A design review of a minibinder against a DUF4440 domain-containing protein

The starting design was a helical minibinder of 94 residues that laid its N-terminal loop into a largely hydrophobic site on a DUF4440 domain-containing protein from Actinomycetota. Its third helix rested against the neighbouring target loops. However plausible they look, all structures and binding effects here were computed, not measured.

Target sequence: MTEKERIGSIVDEAYELIGFEPGEQPQWQDFCRLFVPSATLALRVFPQDDAITVMSLEEYSQAQMQHGLSDHGYTETPTNRTVEIFGSVAVVHQNFTMNFTHQEPSNAIDVFLLARDAAAWRIVSVVSDNT

Starting binder sequence: PPQFVFSKKLLKALKKHGLSIEELAEIIKLKNPQLTKRELYSFLFDAYQSVAGVYEAGGSDEDMKKIFKKVAKKHGVNIEWEELKDIFREALEQ

In silico complex, binder last:
């Protein structure tokens, strides 16, 4: 398995693990294991927010599990991907579709920064926006 | 990682009524000054999704009103179904 395939599998797993059925939640423990513990996510929770919010994994999980939002289910489907490796650092540009119950899909992009230590590749940060 | 986006049908219906979703939130905030814009966006997202679910299941206007009131109570938002029903129904009927 190539390094690009190893990195791709981590990103694929992130998209598989973030989804949930109405009234349920993501597999947060498995999701968080893909990241370094101090990882950050930077995004607008609603595109209408005035500023980007930089969150820890814990803050991100709380934002995703807001009562009114978690009742409706959510999935992400990865589409186009590029992977660039710089030694023990990698960058992934991932286009994906956000699927919300009772509305049409929306398009977005995640930019992943990953690092490899002696054990494995892990996600250090994600920055996201709508497209 | 998600951003929570509003339905394009809802945004289009709002635009036909001369409103953006940001403007609607500001109007609701006038009667709910204790709530932030993010909290009002969360309410609007949940309310539309919940009403859409009832509509898609073949629910009546009374069923949609009931779920809307439940969601408004859940979020602590002072608003009546009659204030949004025409916009919501226009969006759903697209």
């Amino acid at each position: 398995m190539t390094e690009k395939e190893r990195i791709g599998s981590i990103v694929d797993e992130a998209y598989e693990l973030i989804g949930f059925e109405p009234g349920e939640q993501p597999q947060w423990q498995d999701f968080c294991r893909l990241f370094v513990p101090s990882a950050t996510l930077a995004l607008r929770v609603f595109p209408q927010d005035d500023a980007i919010t930089v969150m820890s994994l814990e803050e991100y999980s709380q934002a995703q599990m807001q009562h009114g939002l978690s009742d409706h289910g959510y999935t992400e489907t990865p589409t186009n991907r590029t992977v660039e490796i710089f030694g023990s650092v990698a960058v992934v540009h991932q286009n994906f579709t956000m699927n919300f119950t009772h509305q049409e899909p929306s398009n977005a992009i995640d930019v992943f920064l990953l690092a490899r230590d002696a054990a494995a590749w892990r996600i250090v940060s994600v920055v996201s926006d709508n497209t | 990682p998600p951003q929570f986006v509003f339905s394009k049908k809802l945004l289009k219906a709002l635009k036909k009524h001369g409103l953006s979703i940001e403007e609607l939130a500001e109007i609701i905030k006038l009667k709910n000054p204790q709530l932030t814009k993010r909290e009002l966006y969360s309410f609007l997202f949940d309310a539309y999704q919940s009403v859409a679910g009832v509509y898609e299941a073949g629910g009546s206007d009374e069923d949609m009103k009931k779920i809307f009131k439940k969601v408004a109570k859940k979020h602590g938002v002072n608003i009546e179904w009659e204030e949004l029903k025409d916009i919501f129904r226009e969006a759903l009927e697209q």

Each design was made from, and compared with, the best one so far, called the reference. All mutations were in the binder.

Design 1 carried p.Pro1Trp/p.Tyr41Val. Pro1 had rested on target Leu41, Tyr60, Asp110 and Val126, and Tyr41 on target Phe46 and Gln48. It was expected to be a weaker binder. Trp1 reached target Tyr15, Phe31 and Phe96 and hydrogen-bonded to Glu76 and Asp110, but Val41 lost target Gln48, and binder residues 4 to 6 each gave up some packing. The bulky indole may have displaced the loop, though either mutation could have been responsible.

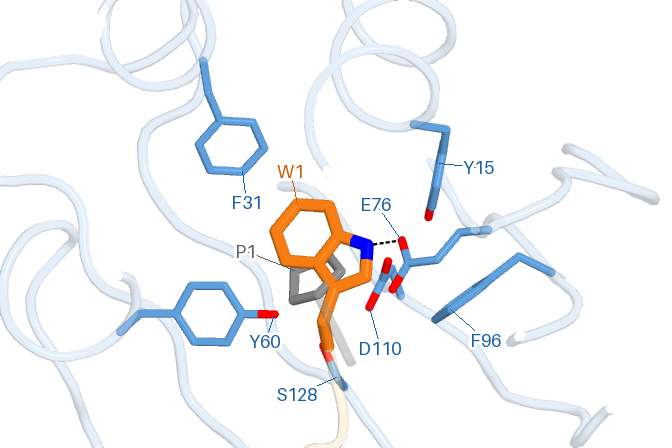
The p.Pro1Trp site with target Tyr15, Phe31, Glu76 and Asp110, showing the old side chain in gray, the new in orange and target residues in blue. Only one of the repeated predictions is pictured each time, with dashes for its possible hydrogen bonds; the description keeps to bonds found in a majority of the models.

Design 2 introduced p.Glu22Lys in the second helix, where the glutamate had leaned on target Gln48. Predicted binding was essentially unchanged. Lys22 formed a salt bridge with target Asp50 instead, perhaps an even trade at the edge of the interface.

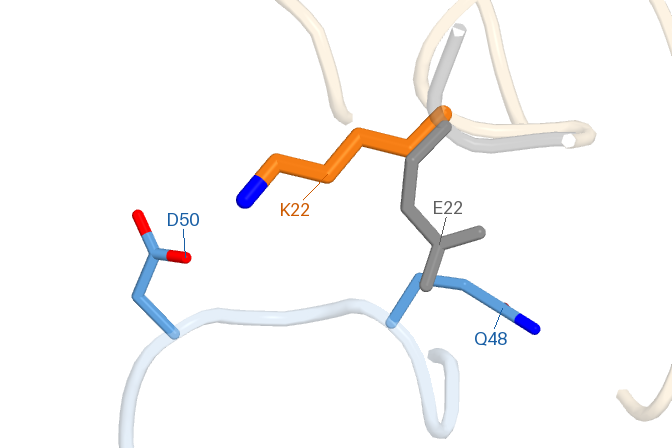
The p.Glu22Lys site with target Gln48 and Asp50.

In design 3, p.Gln49Leu replaced a third-helix residue that had touched target His72 and His102 and hydrogen-bonded to Gln103. This design was superior by the score and became the reference. Leu49 lay against target His72 and Gln103, while binder Ser7 gained a hydrogen bond to target Glu104. Nonpolar packing apparently served this spot better than the amide had.

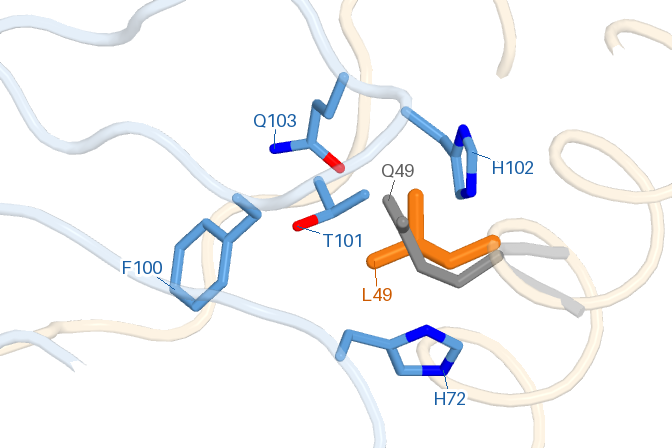
The p.Gln49Leu site with target His72, His102 and Gln103.

Design 4 combined p.Val5Pro/p.Phe6Leu. Val5 had contacted target Pro47 and Met98, and Phe6 target Phe46 and Gln48. The pair was inferior by the score. Pro5 kept Met98 but lost Pro47, Leu6 only grazed target Gln103, and binder Gln3 and Ser7 each lost a hydrogen bond. The loop probably sat less well, through either change or both.

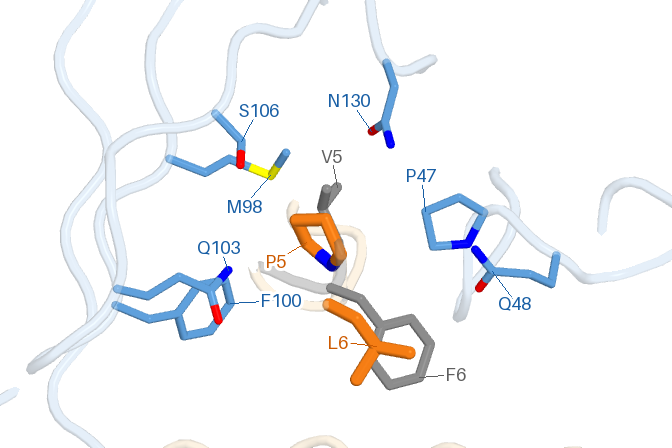
The p.Val5Pro/p.Phe6Leu sites with target Pro47, Gln48, Met98 and Gln103.

Design 5 brought in p.Pro2Trp/p.Phe6Pro. Pro2 had sat against target Tyr60, Gln64 and Tyr74, and Phe6 against target Phe46 and Gln48. The result was expected to be a stronger binder, and both mutations were carried forward. Trp2 extended among target Ile18, Trp28, Leu69, Tyr74, Met98 and Phe100, with backbone hydrogen bonds to Tyr60 and Gln64, while Pro6 met target Pro47. Filling this hydrophobic pocket was a likely benefit, although Pro6 may also have helped by stiffening the loop.

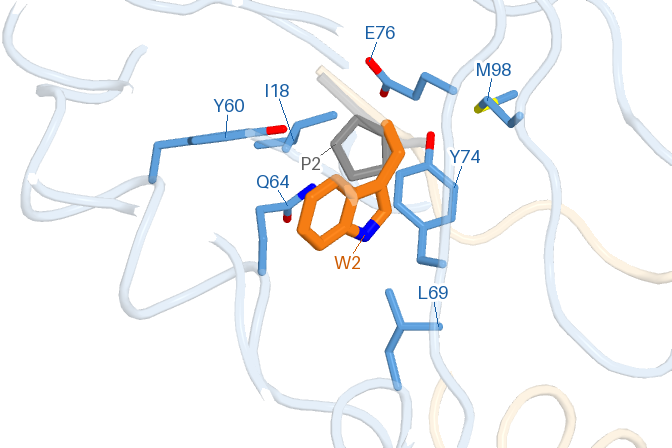
The p.Pro2Trp site with target Ile18, Tyr60, Gln64, Leu69, Tyr74 and Met98.

Design 6 tested p.Pro1Met/p.Trp2Ile, replacing the proline that touched target Leu41, Tyr60 and Val126 and the tryptophan in the pocket. It was about level by the score, so the reference stood. Ile2 no longer reached target Ile18, Trp28 or Met98, whereas Met1 added target Phe31 and backbone hydrogen bonds to Glu76 and Asp110. Gains at one position may have offset losses at the other.

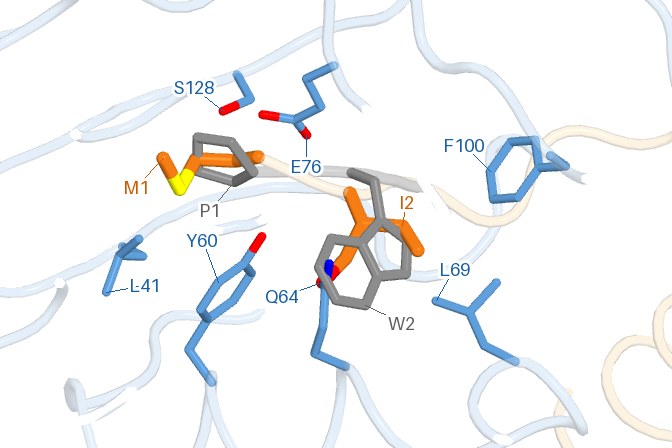
The p.Pro1Met/p.Trp2Ile sites with target Leu41, Tyr60, Leu69, Glu76 and Phe100.

Design 7 made the single mutation p.Phe4Asp. The ring had lain against target Val45, Phe46, Gln64, His67 and Leu69, with a backbone hydrogen bond to Val45. A much weaker binder was expected. Asp4 preserved that bond and added one to target His67, but no longer packed against Val45, Gln64 or Leu69. A small charged group was presumably a poor substitute on this largely nonpolar patch.

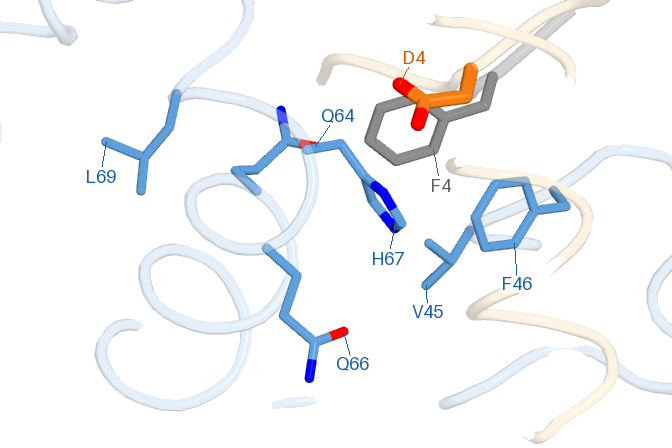
The p.Phe4Asp site with target Val45, Phe46, His67 and Leu69.

In design 8, p.Phe4Lys/p.Glu56Phe replaced the same ring and a glutamate that had hydrogen-bonded to target His102. It proved far inferior by the score. Lys4 retained most of the ring's neighbours and bonded to the backbone of target Ala63, while Phe56 touched His102 without a hydrogen bond. A flexible, charged chain may not have matched a flat ring, but the two effects were not separated.

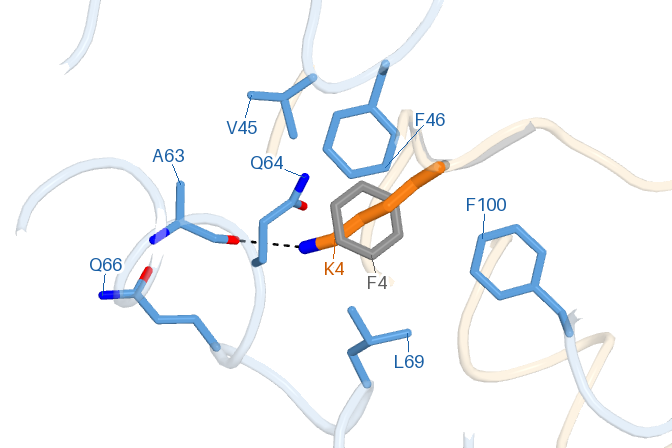
The p.Phe4Lys site with target Val45, Phe46, Ala63, Gln64 and Leu69.

Design 9 paired p.Phe4Ser/p.Ser7Asn. Phe4 had covered the patch around target Val45 and Leu69, and Ser7 had touched target Gln103 and hydrogen-bonded to Glu104. This design was expected to bind much more weakly. Ser4 kept its backbone bond but packed only against target Phe46, and Asn7 bonded to Gln103 instead of Glu104. Uncovering the patch probably hurt, though Asn7 could have contributed.

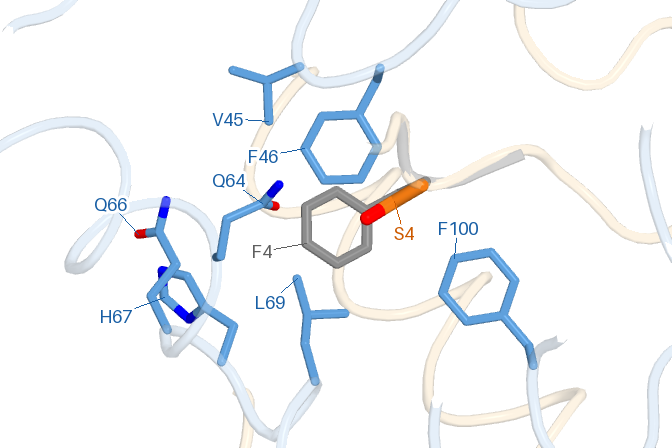
The p.Phe4Ser site with target Val45, Phe46, Gln64 and Leu69.

Design 10 carried p.Gln3Arg/p.Ala52Gly. Gln3 had hydrogen-bonded to target Asp129, Asn130 and the backbone of Arg44, whereas Ala52 only brushed target His102. By the score it was greatly inferior. Arg3 bonded to target Ser128 in place of the glutamine's partners, and Gly52 remained peripheral. The lost polar network was a plausible cause, although glycine can also destabilize a helix.

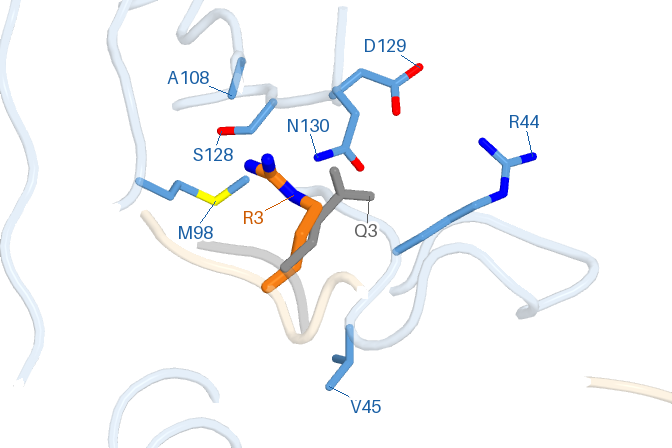
The p.Gln3Arg site with target Arg44, Ser128, Asp129 and Asn130.

Design 11 applied p.Gln3Ile/p.Arg38Tyr to that glutamine and to an arginine that had touched target Val45 and Phe46 and formed a salt bridge with Asp49. It was expected to be a far weaker binder. Ile3 lay against target Leu43, Met55, Tyr60 and Ala63 without hydrogen bonds, and binder Trp2 lost target Ile18 and Trp28. Tyr38 met target Val45 and Gln66, while binder Lys37 took over the salt bridge. The loop seemed to have shifted, but neither mutation was tested alone.

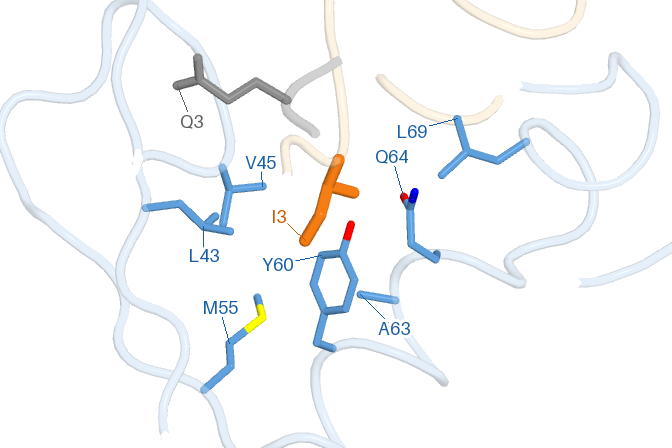
The p.Gln3Ile site with target Leu43, Met55, Tyr60 and Ala63.

Design 12 used p.Phe4Leu alone, exchanging the ring on target Val45, Phe46, Gln64, His67 and Leu69 for an aliphatic group. The score placed it far below the reference. Leu4 no longer packed against Val45 or Gln64, and binder Trp2 lost target Ile18 and Trp28. Hydrophobicity alone appeared insufficient, and all the replacements here pointed to a need for the ring's size and shape.

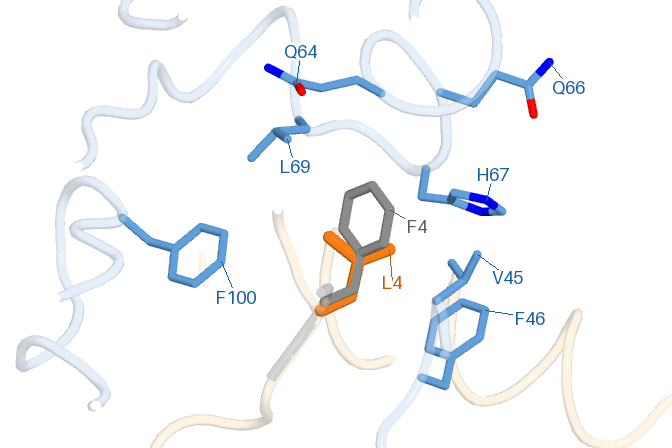
The p.Phe4Leu site with target Val45, Phe46, Gln64, His67 and Leu69.

Design 13 introduced p.Lys8Gln/p.Glu39Asp. Lys8 had only skimmed target Glu104 and Pro105, and Glu39 had no lasting target contact. A stronger binder was expected, and this became the reference. Gln8 made a backbone hydrogen bond to target Glu104, Asp39 still had no steady partner, and binder Trp2 gained target Pro26 and a backbone bond to Glu76. These modest changes did not clearly explain the gain or assign it to either mutation.

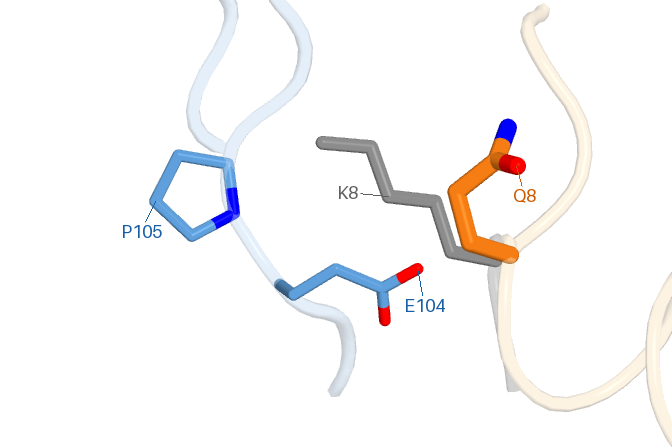
The p.Lys8Gln site with target Glu104 and Pro105.

In design 14, p.Val5Phe enlarged a residue that had fitted among target Pro47, Met98, Ser106 and Asn130. It was markedly inferior by the score. Phe5 lost Met98 and Ser106, and binder Gln3 lost hydrogen bonds to target Asp129 and Asn130. Together with the earlier proline variant, this suggested a space suited to valine's compact, branched shape.

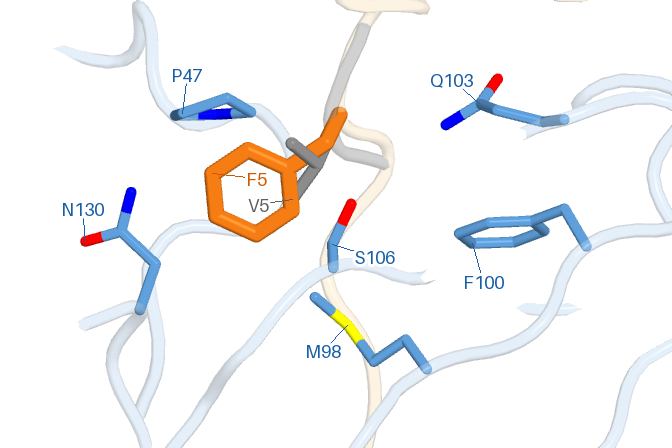
The p.Val5Phe site with target Pro47, Met98, Ser106 and Asn130.

Design 15 combined p.Gln3Phe/p.Ser50Gln. Gln3 had bonded to target Arg44, Asp129 and Asn130, and Ser50 to target His72. Binding was expected to be much weaker. Phe3 lay against target Leu43, Pro47, Met98, Ser128 and Asp129, and Gln50 touched His72, but neither kept the hydrogen bonds. Packing apparently could not replace them, though the cost of each mutation remained unknown.

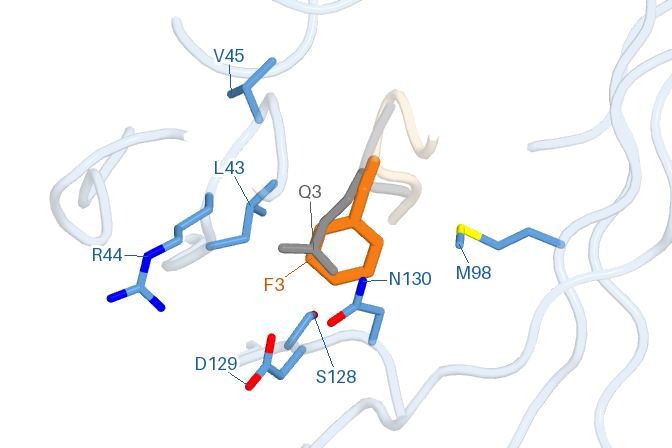
The p.Gln3Phe site with target Leu43, Arg44, Met98, Asp129 and Asn130.

Design 16 made p.Trp2Ile alone, at the residue spanning target Ile18, Pro26, Trp28, Gln64, Met65, Leu69, Tyr74 and Met98. It was expected to be a weaker binder. Ile2 contacted target Tyr60, Gln64, Leu69, Tyr74 and Phe100 but lost the rest of the pocket, along with backbone bonds to Gln64 and Glu76. This supported a role for the indole's reach and hinted that Met1 had compensated in design 6, although the backgrounds differed.

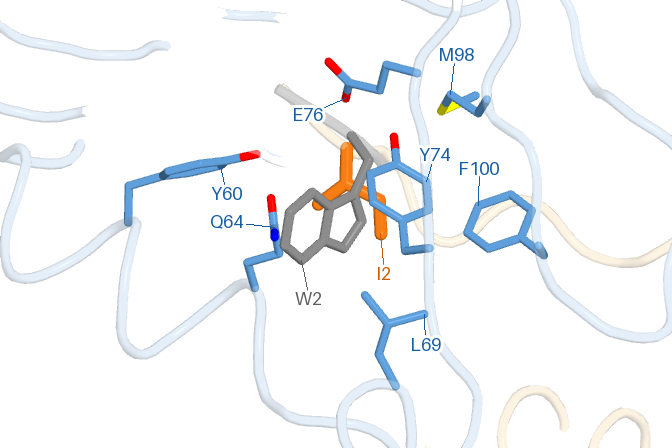
The p.Trp2Ile site with target Tyr60, Gln64, Leu69, Tyr74 and Met98.

The best overall was design 13, carrying p.Pro2Trp/p.Phe6Pro/p.Lys8Gln/p.Glu39Asp/p.Gln49Leu relative to the start. It was expected to be a far stronger binder than the starting design, and its interface was modelled with confidence.

Final binder sequence: PWQFVPSQKLLKALKKHGLSIEELAEIIKLKNPQLTKRDLYSFLFDAYLSVAGVYEAGGSDEDMKKIFKKVAKKHGVNIEWEELKDIFREALEQ

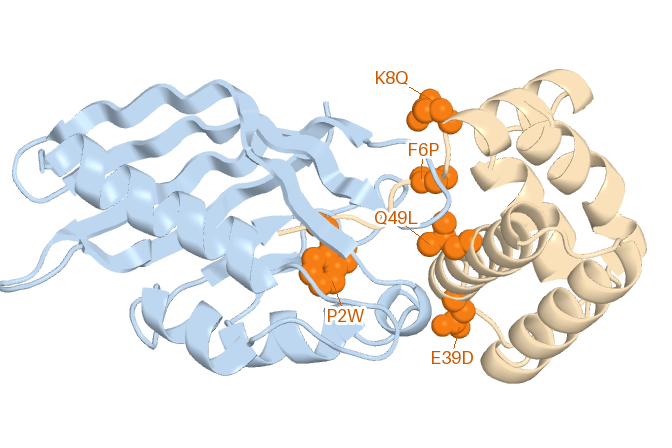
The whole final complex, with the target pale blue, the binder pale orange and the side chains that differ from the start as orange spheres.

The predictions favored an interface carried by binder positions 2 to 5. Position 2 suited a large aromatic reaching target Ile18 and Trp28, and position 4 a phenylalanine over target Val45, Phe46 and Leu69, with its backbone bonded to Val45. Position 5 suited a compact valine between target Pro47 and Met98. Position 3 seemed to need a glutamine bonding to target Arg44, Asp129 and Asn130, although every replacement came with a second mutation. Outside the loop, leucine was preferred to glutamine at position 49, beside target His72, while charge reversal at 22 made little difference. The predictions argued against charged, small or aliphatic residues at 4, an aromatic at 5, shrinking position 2 on its own, and new packing gained at the expense of the loop's hydrogen bonds.